# Two helices against an acidic, aromatic-lined surface: a binder for a DUF2267 domain protein

How does a small helical protein hold a surface that is rich in acid but also has greasy and aromatic patches? Positive side chains can answer the acids, but charge alone does not fill the spaces between them. The target here is a DUF2267 domain-containing protein from Halocatena marina, and the binder is a 73-residue minibinder.

The target sequence: MNYEAFIQNVESRSDLDSRKEAVTAADTTLQTLSQRISRGEATNLAKRLPDELADSVTTDETESAEEFSADVFVERVQTYEQEHTTLDAAHAERHVQAVLESLSEAINRNEWRSVRSQLPSDYGSLYETN

The starting binder sequence: SLEEEIKEIEEQIKMLVKLAKAVEEMFDELIEKAGKGAKRALKKAQKRIVFQIHSQIFGLKEKLKELEKKLKQ

In silico complex, binder last:
Amino acid sequence: MNYEAFIQNVESRSDLDSRKEAVTAADTTLQTLSQRISRGEATNLAKRLPDELADSVTTDETESAEEFSADVFVERVQTYEQEHTTLDAAHAERHVQAVLESLSEAINRNEWRSVRSQLPSDYGSLYETN
Amino acid sequence: SLEEEIKEIEEQIKMLVKLAKAVEEMFDELIEKAGKGAKRALKKAQKRIVFQIHSQIFGLKEKLKELEKKLKQ
């Protein structure tokens, strides 16, 4: 999947009203994901993504992943959206869901399984919304 | 006091929000002036630094929640 198709997919799955908003939502969620998965997993994932998404998912260079719940994941995204972007942070969970569902479709089954193996089961609410 | 500690953390958050914005703007100027080959590296550095500042902001907001919970006890 190329970058433009990914962004269009994110926009179609959410209440985002523009390509610019979908880009911002994708960047914010992928940067937060870079904190939640190991650097090794993020590096492997980045190899399968367009450059723009790869840069976002490798934003955090910390060697080991931070451990936090799906609710905290959404709270981190909401805080960033509220303090640094023009997105409607009240809808941060929908933005996260749109991005993670789009990511699960963008990469192959083995790569997605590898990412999921680092996520606790409560994260299912963020990517199994259909 | 808990109230003084809360106020100090709130001030730190405000300063970090301003810092993140200033750093982002500084990088915007560098990126605008950069040759095409350097723009991606500068954009990546901008994302990394701004995001690190916001990770600190989030940590401080978590500490605020803990202190505010103690005030209610």

The structures are models, and every gain, loss or tie described below is likewise a computed estimate, not a laboratory measurement.

In the starting model, two binder helices meet the target. On helix 2, Arg40, Lys44, Lys47 and Arg48 face the target's acids Asp51, Asp55, Asp27 and Glu61. Further along, Phe51 and Phe58 fill the less polar ground around the target's Gln31, Thr32, Val72, Thr79 and Tyr80. His54 and Lys61 lie near the target's Glu83, and His54 also meets the target's His84. Helix 1 adds Val17 against the target's Glu83 and Glu24 against its His84. Each candidate below changes the incumbent, the best design so far.

## Val17→His/Ala20→Tyr

Problem: Both positions lie on helix 1, at the edge of the interface. Can larger, more polar side chains make this helix more useful?

Solution: This candidate is a poorer predicted binder, so the incumbent stays. Val17 packs against the target's Glu83; His17 hydrogen-bonds to it instead. Tyr20 only grazes the target's Glu83 and His84. Meanwhile the binder's Glu24 loses its hydrogen bond and packing at the target's His84, and Val50 loses its packing there too. The new polar contact probably does not repay those losses, though the pair cannot be split into separate effects.

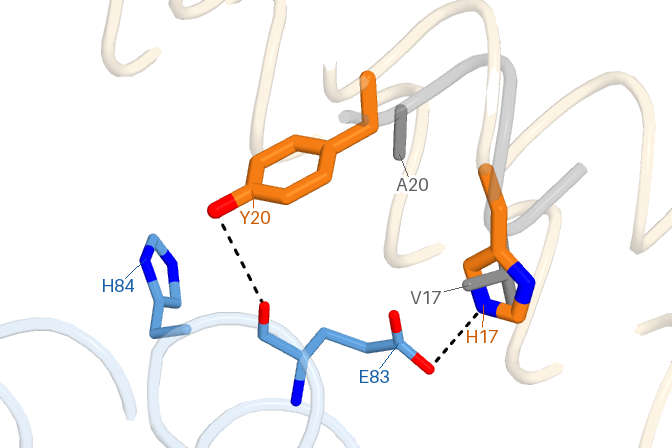
Close-up of Val17→His/Ala20→Tyr, with the target's Glu83 and His84 drawn; the old side chains are gray, the new ones orange and the target's residues blue. Each close-up shows one of several predicted models, with close polar atoms joined by dashes; some don't hold up in repeat predictions, and the text doesn't count them.

## Arg48→Lys

Problem: Residue 48 is on helix 2, facing an acidic loop of the target. Does it matter which positive side chain sits there?

Solution: The mutation is predicted to be neutral, and the incumbent is kept. Arg48 packs against the target's Glu61 and forms a salt bridge with it, and Lys48 does both as well. The likely reason is simple: a positive charge is what this spot uses, and either residue supplies it.

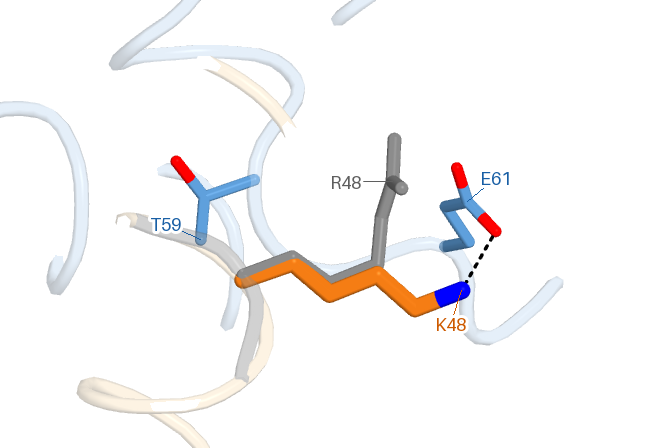
Close-up of Arg48→Lys, with the target's Thr59 and Glu61 drawn.

## Glu24→Arg

Problem: Glu24 is on helix 1, beside a target histidine with an acid next to it. Would reversing the binder's charge suit the acid better?

Solution: The candidate comes out behind in the prediction and is not carried forward. Glu24 hydrogen-bonds to the target's His84 and packs on it. Arg24 keeps the packing, adds a salt bridge with the target's Glu83 and hydrogen-bonds to that residue's backbone. Elsewhere, the binder's Ser55 loses its hydrogen bond to the target's Gln35, and Val50 its packing on His84. Losing the Glu24–His84 hydrogen bond may matter, but the contacts do not fully explain why a new salt bridge fails to help.

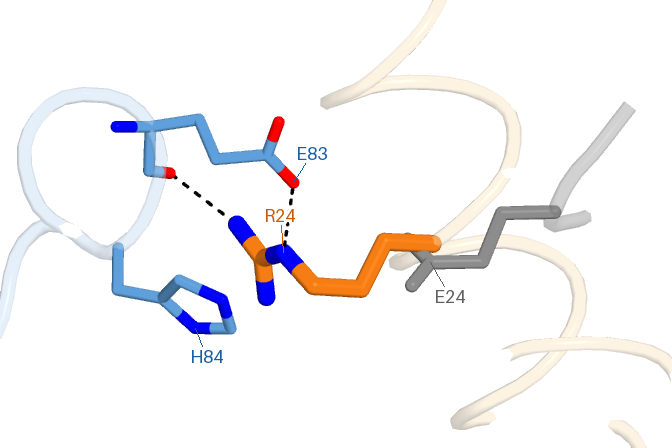
Close-up of Glu24→Arg, with the target's Glu83 and His84 drawn.

## Glu24→Ser/Met26→Glu

Problem: Both residues are on helix 1. Can a small polar group replace Glu24 while a neighbor that makes no steady target contact becomes acidic?

Solution: This is a poorer predicted binder, and the incumbent remains. Ser24 just grazes the target's His84, where Glu24 had packed and hydrogen-bonded. Residue 26 has no steady contact before or after. The binder's Phe58 also gives up packing on the target's Val72 and Glu75, while gaining some on Tyr80. Serine is probably too short to do glutamate's job, but the second mutation may contribute to the result.

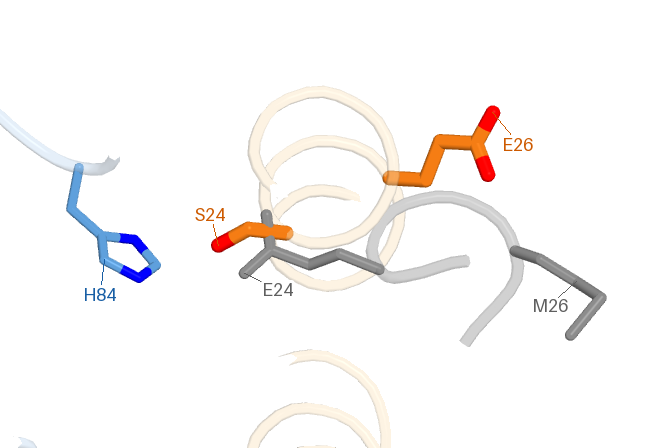
Close-up of Glu24→Ser/Met26→Glu, with the target's His84 drawn.

## Lys21→Pro

Problem: Lys21 is on helix 1, at the fringe of the interface. Can a rigid, less polar residue take its place?

Solution: The candidate falls far behind in the prediction, and the incumbent stands. Both Lys21 and Pro21 touch the target's His84 only lightly, so the contacts do not account for so large a drop. A likely cause lies within the binder: proline fits poorly in the middle of a helix and may disturb helix 1.

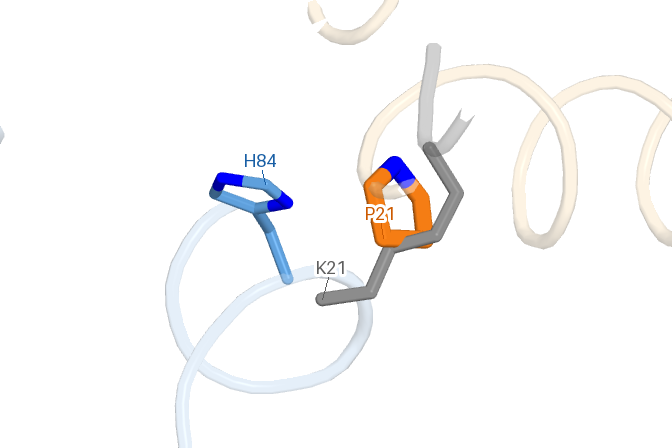
Close-up of Lys21→Pro, with the target's His84 drawn.

## Arg40→Lys

Problem: Arg40 is on helix 2, opposite a pair of target aspartates. Is lysine's charge enough here?

Solution: No; the mutation gives a poorer predicted binder and is set aside. Arg40 packs on the target's Asp51 and forms salt bridges with both Asp51 and Asp55. Lys40 keeps only the salt bridge with Asp51. Arginine's broader charged group is probably better suited to serving two acids at once.

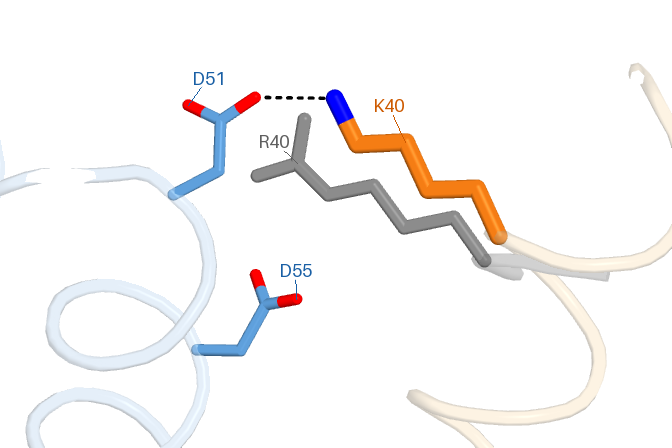
Close-up of Arg40→Lys, with the target's Asp51 and Asp55 drawn.

## Lys21→Phe

Problem: Position 21 on helix 1 comes up again, this time with a large aromatic side chain in place of the charged one. What does that do at the fringe?

Solution: The candidate is a better predicted binder and becomes the new incumbent. Where Lys21 barely reached the target's His84, Phe21 packs against it. Binder Lys44 also gains a hydrogen bond to the target's Thr58, while Val17 loses its packing on Glu83 and Lys61 its packing on Thr79. An aromatic ring beside a histidine is a plausible source of the gain.

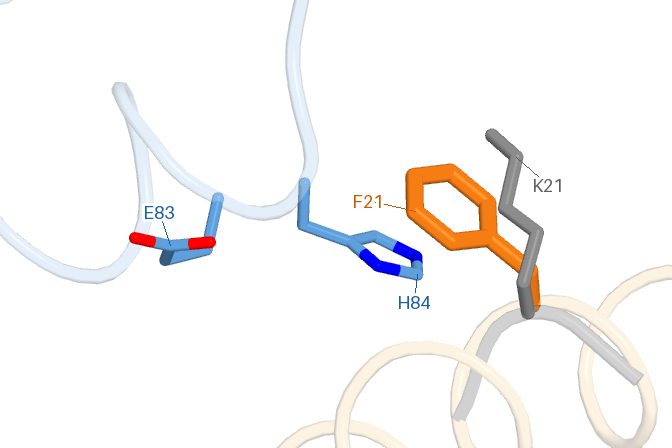
Close-up of Lys21→Phe, with the target's Glu83 and His84 drawn.

## Arg40→His

Problem: With Phe21 in place, can the smaller ring of histidine stand in for Arg40 on helix 2?

Solution: The prediction places this candidate behind, so the incumbent is unchanged. Arg40's packing on the target's Asp51 and its salt bridges with Asp51 and Asp55 give way to a single hydrogen bond from His40 to Asp55. The binder's Lys44 also loses its hydrogen bond to the target's Thr58. Histidine is shorter and often uncharged, which probably makes it a weaker partner for two acids.

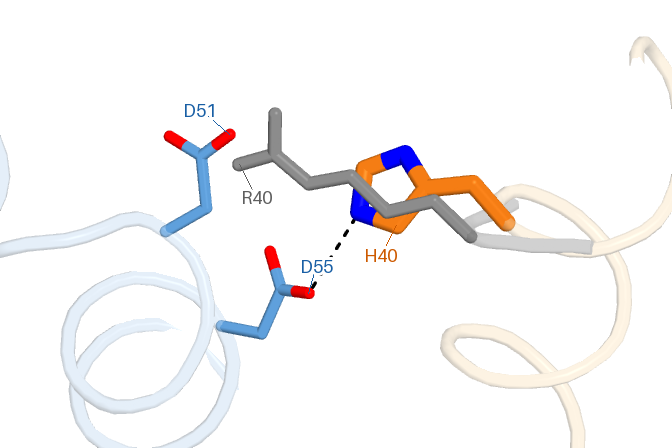
Close-up of Arg40→His, with the target's Asp51 and Asp55 drawn.

## Lys61→Asn

Problem: Lys61 is on helix 2, near an acidic target residue. Can a shorter, neutral polar side chain serve there?

Solution: The candidate is a far poorer predicted binder and is dropped. Lys61 packs on the target's Glu83 and forms a salt bridge with it. With Asn61, the model no longer settles on a trustworthy placement of the binder, so its new contacts cannot be read. Loss of the positive charge is a reasonable suspect, but no more than that.

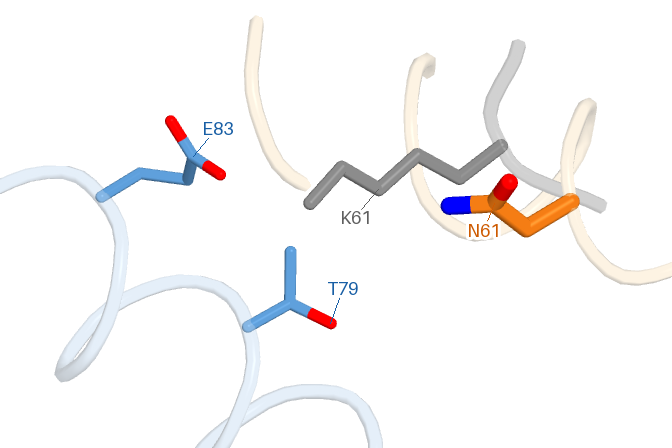
Close-up of Lys61→Asn, with the target's Thr79 and Glu83 drawn.

## Glu24→Leu/Lys61→Tyr

Problem: One mutation is on helix 1 and the other on helix 2, and both swap charge for bulkier or greasier character. Can packing replace polar pairing?

Solution: This pair, too, comes out far behind in the prediction, leaving the incumbent in place. Glu24 had hydrogen-bonded to the target's His84, and Lys61 had paired with its Glu83. Neither Leu24 nor Tyr61 can offer a charge, which may be costly. The placement of the complex is uncertain, however, and the two mutations cannot be judged apart.

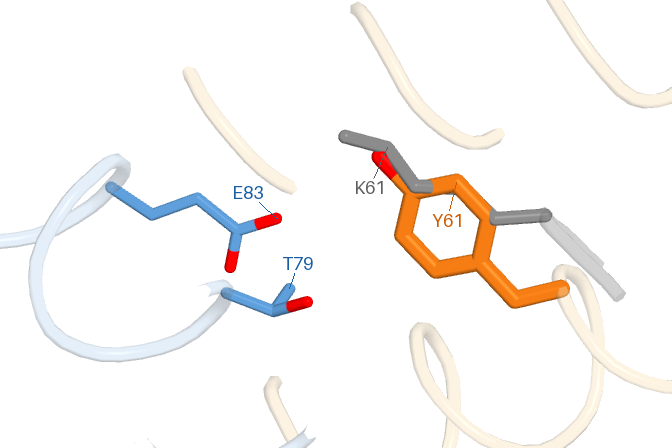
Close-up of Lys61→Tyr, with the target's Thr79 and Glu83 drawn.

## Lys44→Gly

Problem: Lys44 is on helix 2, close to the target's acidic stretch. What happens if its side chain is removed?

Solution: The result is a poorer predicted binder, and the incumbent stays. Lys44's hydrogen bond to the target's Thr58 disappears, and Gly44 only brushes Asp55. Nearby, the binder's Lys47 loses its hydrogen bond to Ser56, Arg48 its packing on Glu61 and Phe51 its packing on Thr59. Glycine has no side chain to reach the target, the most direct explanation for the local loss.

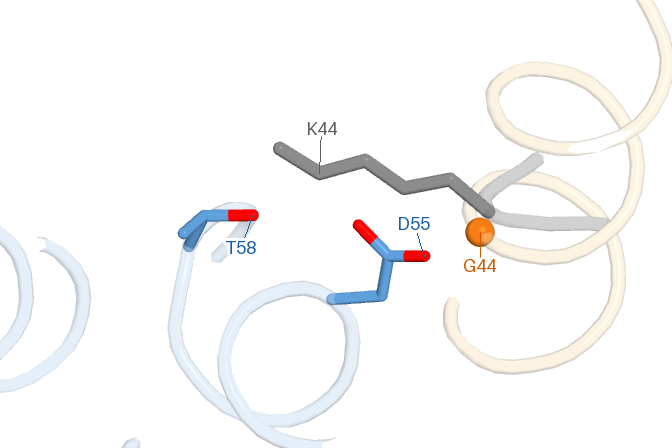
Close-up of Lys44→Gly, with the target's Asp55 and Thr58 drawn.

## Glu11→Lys/His54→Tyr

Problem: Residue 11 is on helix 1, away from the target; residue 54 is on helix 2, within the interface. Does a charge swap at one and a larger aromatic at the other help?

Solution: The pair comes out ahead in the prediction and becomes the new incumbent. Tyr54 keeps all of His54's listed partners: packing on the target's Tyr80, Glu83 and His84, and a hydrogen bond to His84. Residue 11 has no steady contact either way. The binder's Val17 regains packing on Glu83 and Lys61 on Thr79, while Phe58 shifts from Val72 and Glu75 towards Gln35. Tyrosine's larger ring may strengthen the packing, but this candidate alone cannot assign the credit.

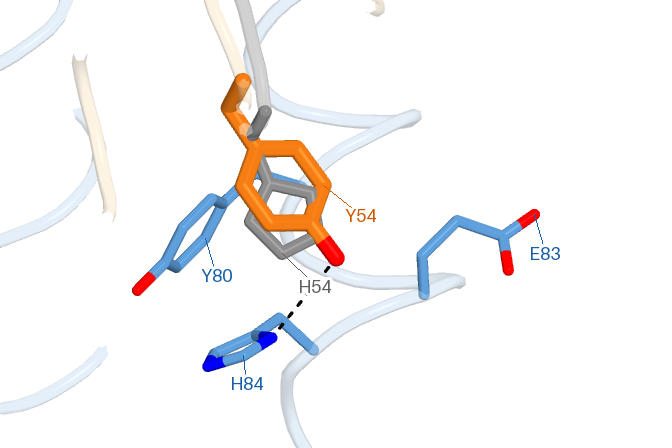
Close-up of His54→Tyr, with the target's Tyr80, Glu83 and His84 drawn.

## Arg40→Lys/Tyr54→Gln

Problem: Both positions are on helix 2. Can lysine return at 40 while the ring at 54 becomes a flexible polar chain?

Solution: The candidate is a far poorer predicted binder, so the incumbent holds. Arg40 had paired with the target's Asp51 and Asp55, and Tyr54 had packed on Tyr80, Glu83 and His84. No reliable placement emerges for the new version, so its contacts stay unknown. Glutamine lacks an aromatic ring, which may hurt, but the lysine is a possible contributor as well.

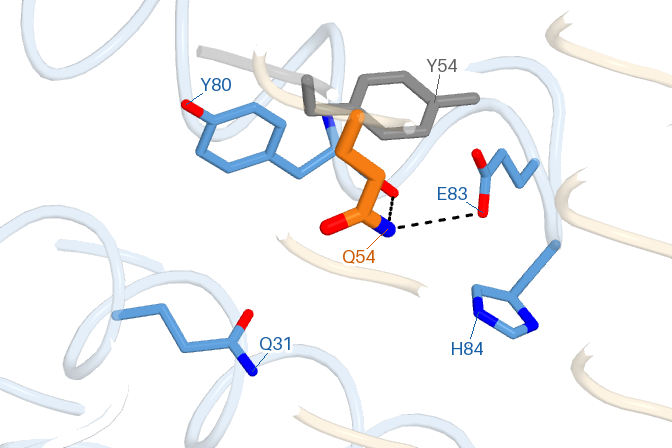
Close-up of Tyr54→Gln, with the target's Gln31, Tyr80, Glu83 and His84 drawn.

## Val17→Phe/Ala20→Pro

Problem: On helix 1, can a bigger greasy residue at 17 be combined with a rigid one at 20?

Solution: The prediction puts this pair far behind, and the incumbent is retained. Phe17 actually adds packing on the target's Thr79 to that on Glu83, and Pro20 grazes His84 much as Ala20 did. Across the interface, though, binder Arg40 loses its packing and salt bridge with Asp51, and Lys47 its hydrogen bond to Ser56. Proline's poor fit within a helix is a likely cause, although the pair does not isolate it.

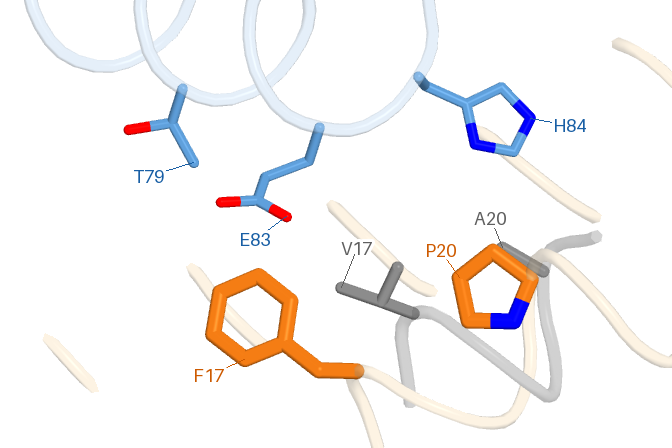
Close-up of Val17→Phe/Ala20→Pro, with the target's Thr79, Glu83 and His84 drawn.

## Lys61→His

Problem: Position 61 on helix 2 returns, now beside Tyr54. Can histidine stand in for lysine?

Solution: The candidate is predicted to be on a par with the incumbent, which is kept. Lys61 packs on the target's Thr79 and forms a salt bridge with Glu83; His61 merely skims Thr79. The contacts would suggest a loss, so they do not explain the tie. Perhaps the rest of the interface now leans less on this residue.

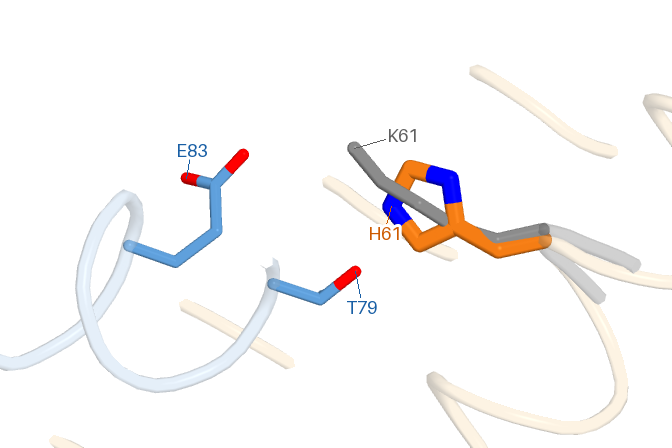
Close-up of Lys61→His, with the target's Thr79 and Glu83 drawn.

## Lys11→Glu

Problem: Residue 11, on helix 1, now carries a lysine. Does restoring the original glutamate change anything?

Solution: The prediction shows no real difference, and the incumbent keeps Lys11. Neither side chain makes a steady target contact, which fits the result. It also suggests that Tyr54 accounts for most of the gain seen when mutations at 11 and 54 arrived together.

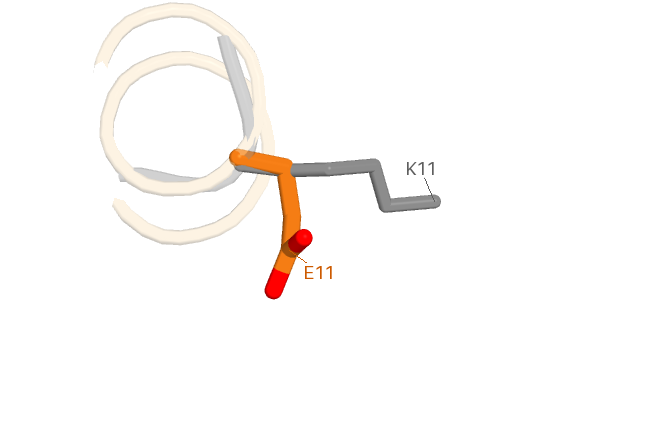
Close-up of Lys11→Glu, with no target residue close enough to be drawn.

## The best design and what this target wants

The best design carries Glu11→Lys, Lys21→Phe and His54→Tyr, and it is a far better predicted binder than the start.

The final binder sequence: SLEEEIKEIEKQIKMLVKLAFAVEEMFDELIEKAGKGAKRALKKAQKRIVFQIYSQIFGLKEKLKELEKKLKQ

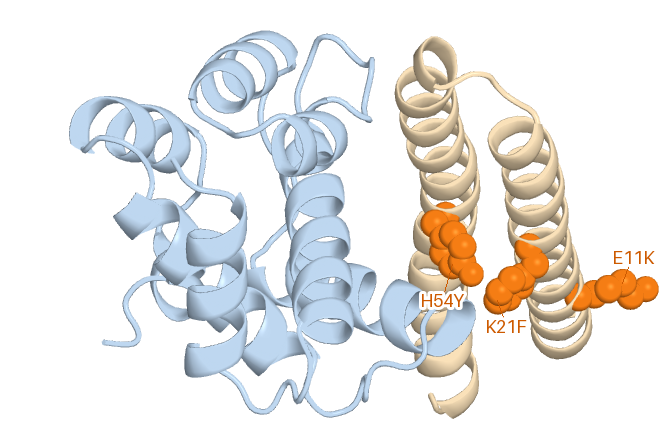
The whole final complex, with the target pale blue, the binder pale orange and the side chains that differ from the start shown as orange spheres.

What do the predictions favor on this target? First, aromatic side chains around its His84: Phe at binder position 21 and, most likely, Tyr at 54. Phe51 and Phe58 fill the neighboring ground near the target's Gln35 and Tyr80, though neither was varied.

Second, well-matched positive charge. Position 40 favors arginine, which meets the target's Asp51 and Asp55 together; lysine and histidine both fall short. Position 48 accepts arginine or lysine opposite Glu61. Position 44 favors lysine over glycine. Position 61 suits lysine, and histidine is tolerated once Tyr54 is present, but asparagine looks damaging in the earlier background.

Third, Glu24 is worth keeping beside His84. Arginine does worse there, and the serine and leucine versions also fall behind, though each came with a second mutation.

Finally, the predictions advise against proline within helix 1: it is very costly at 21, and the pair containing it at 20 also fares badly. Position 17 has no proven improvement over valine, since its variants were tested only in pairs. Position 11, away from the target, seems free to vary.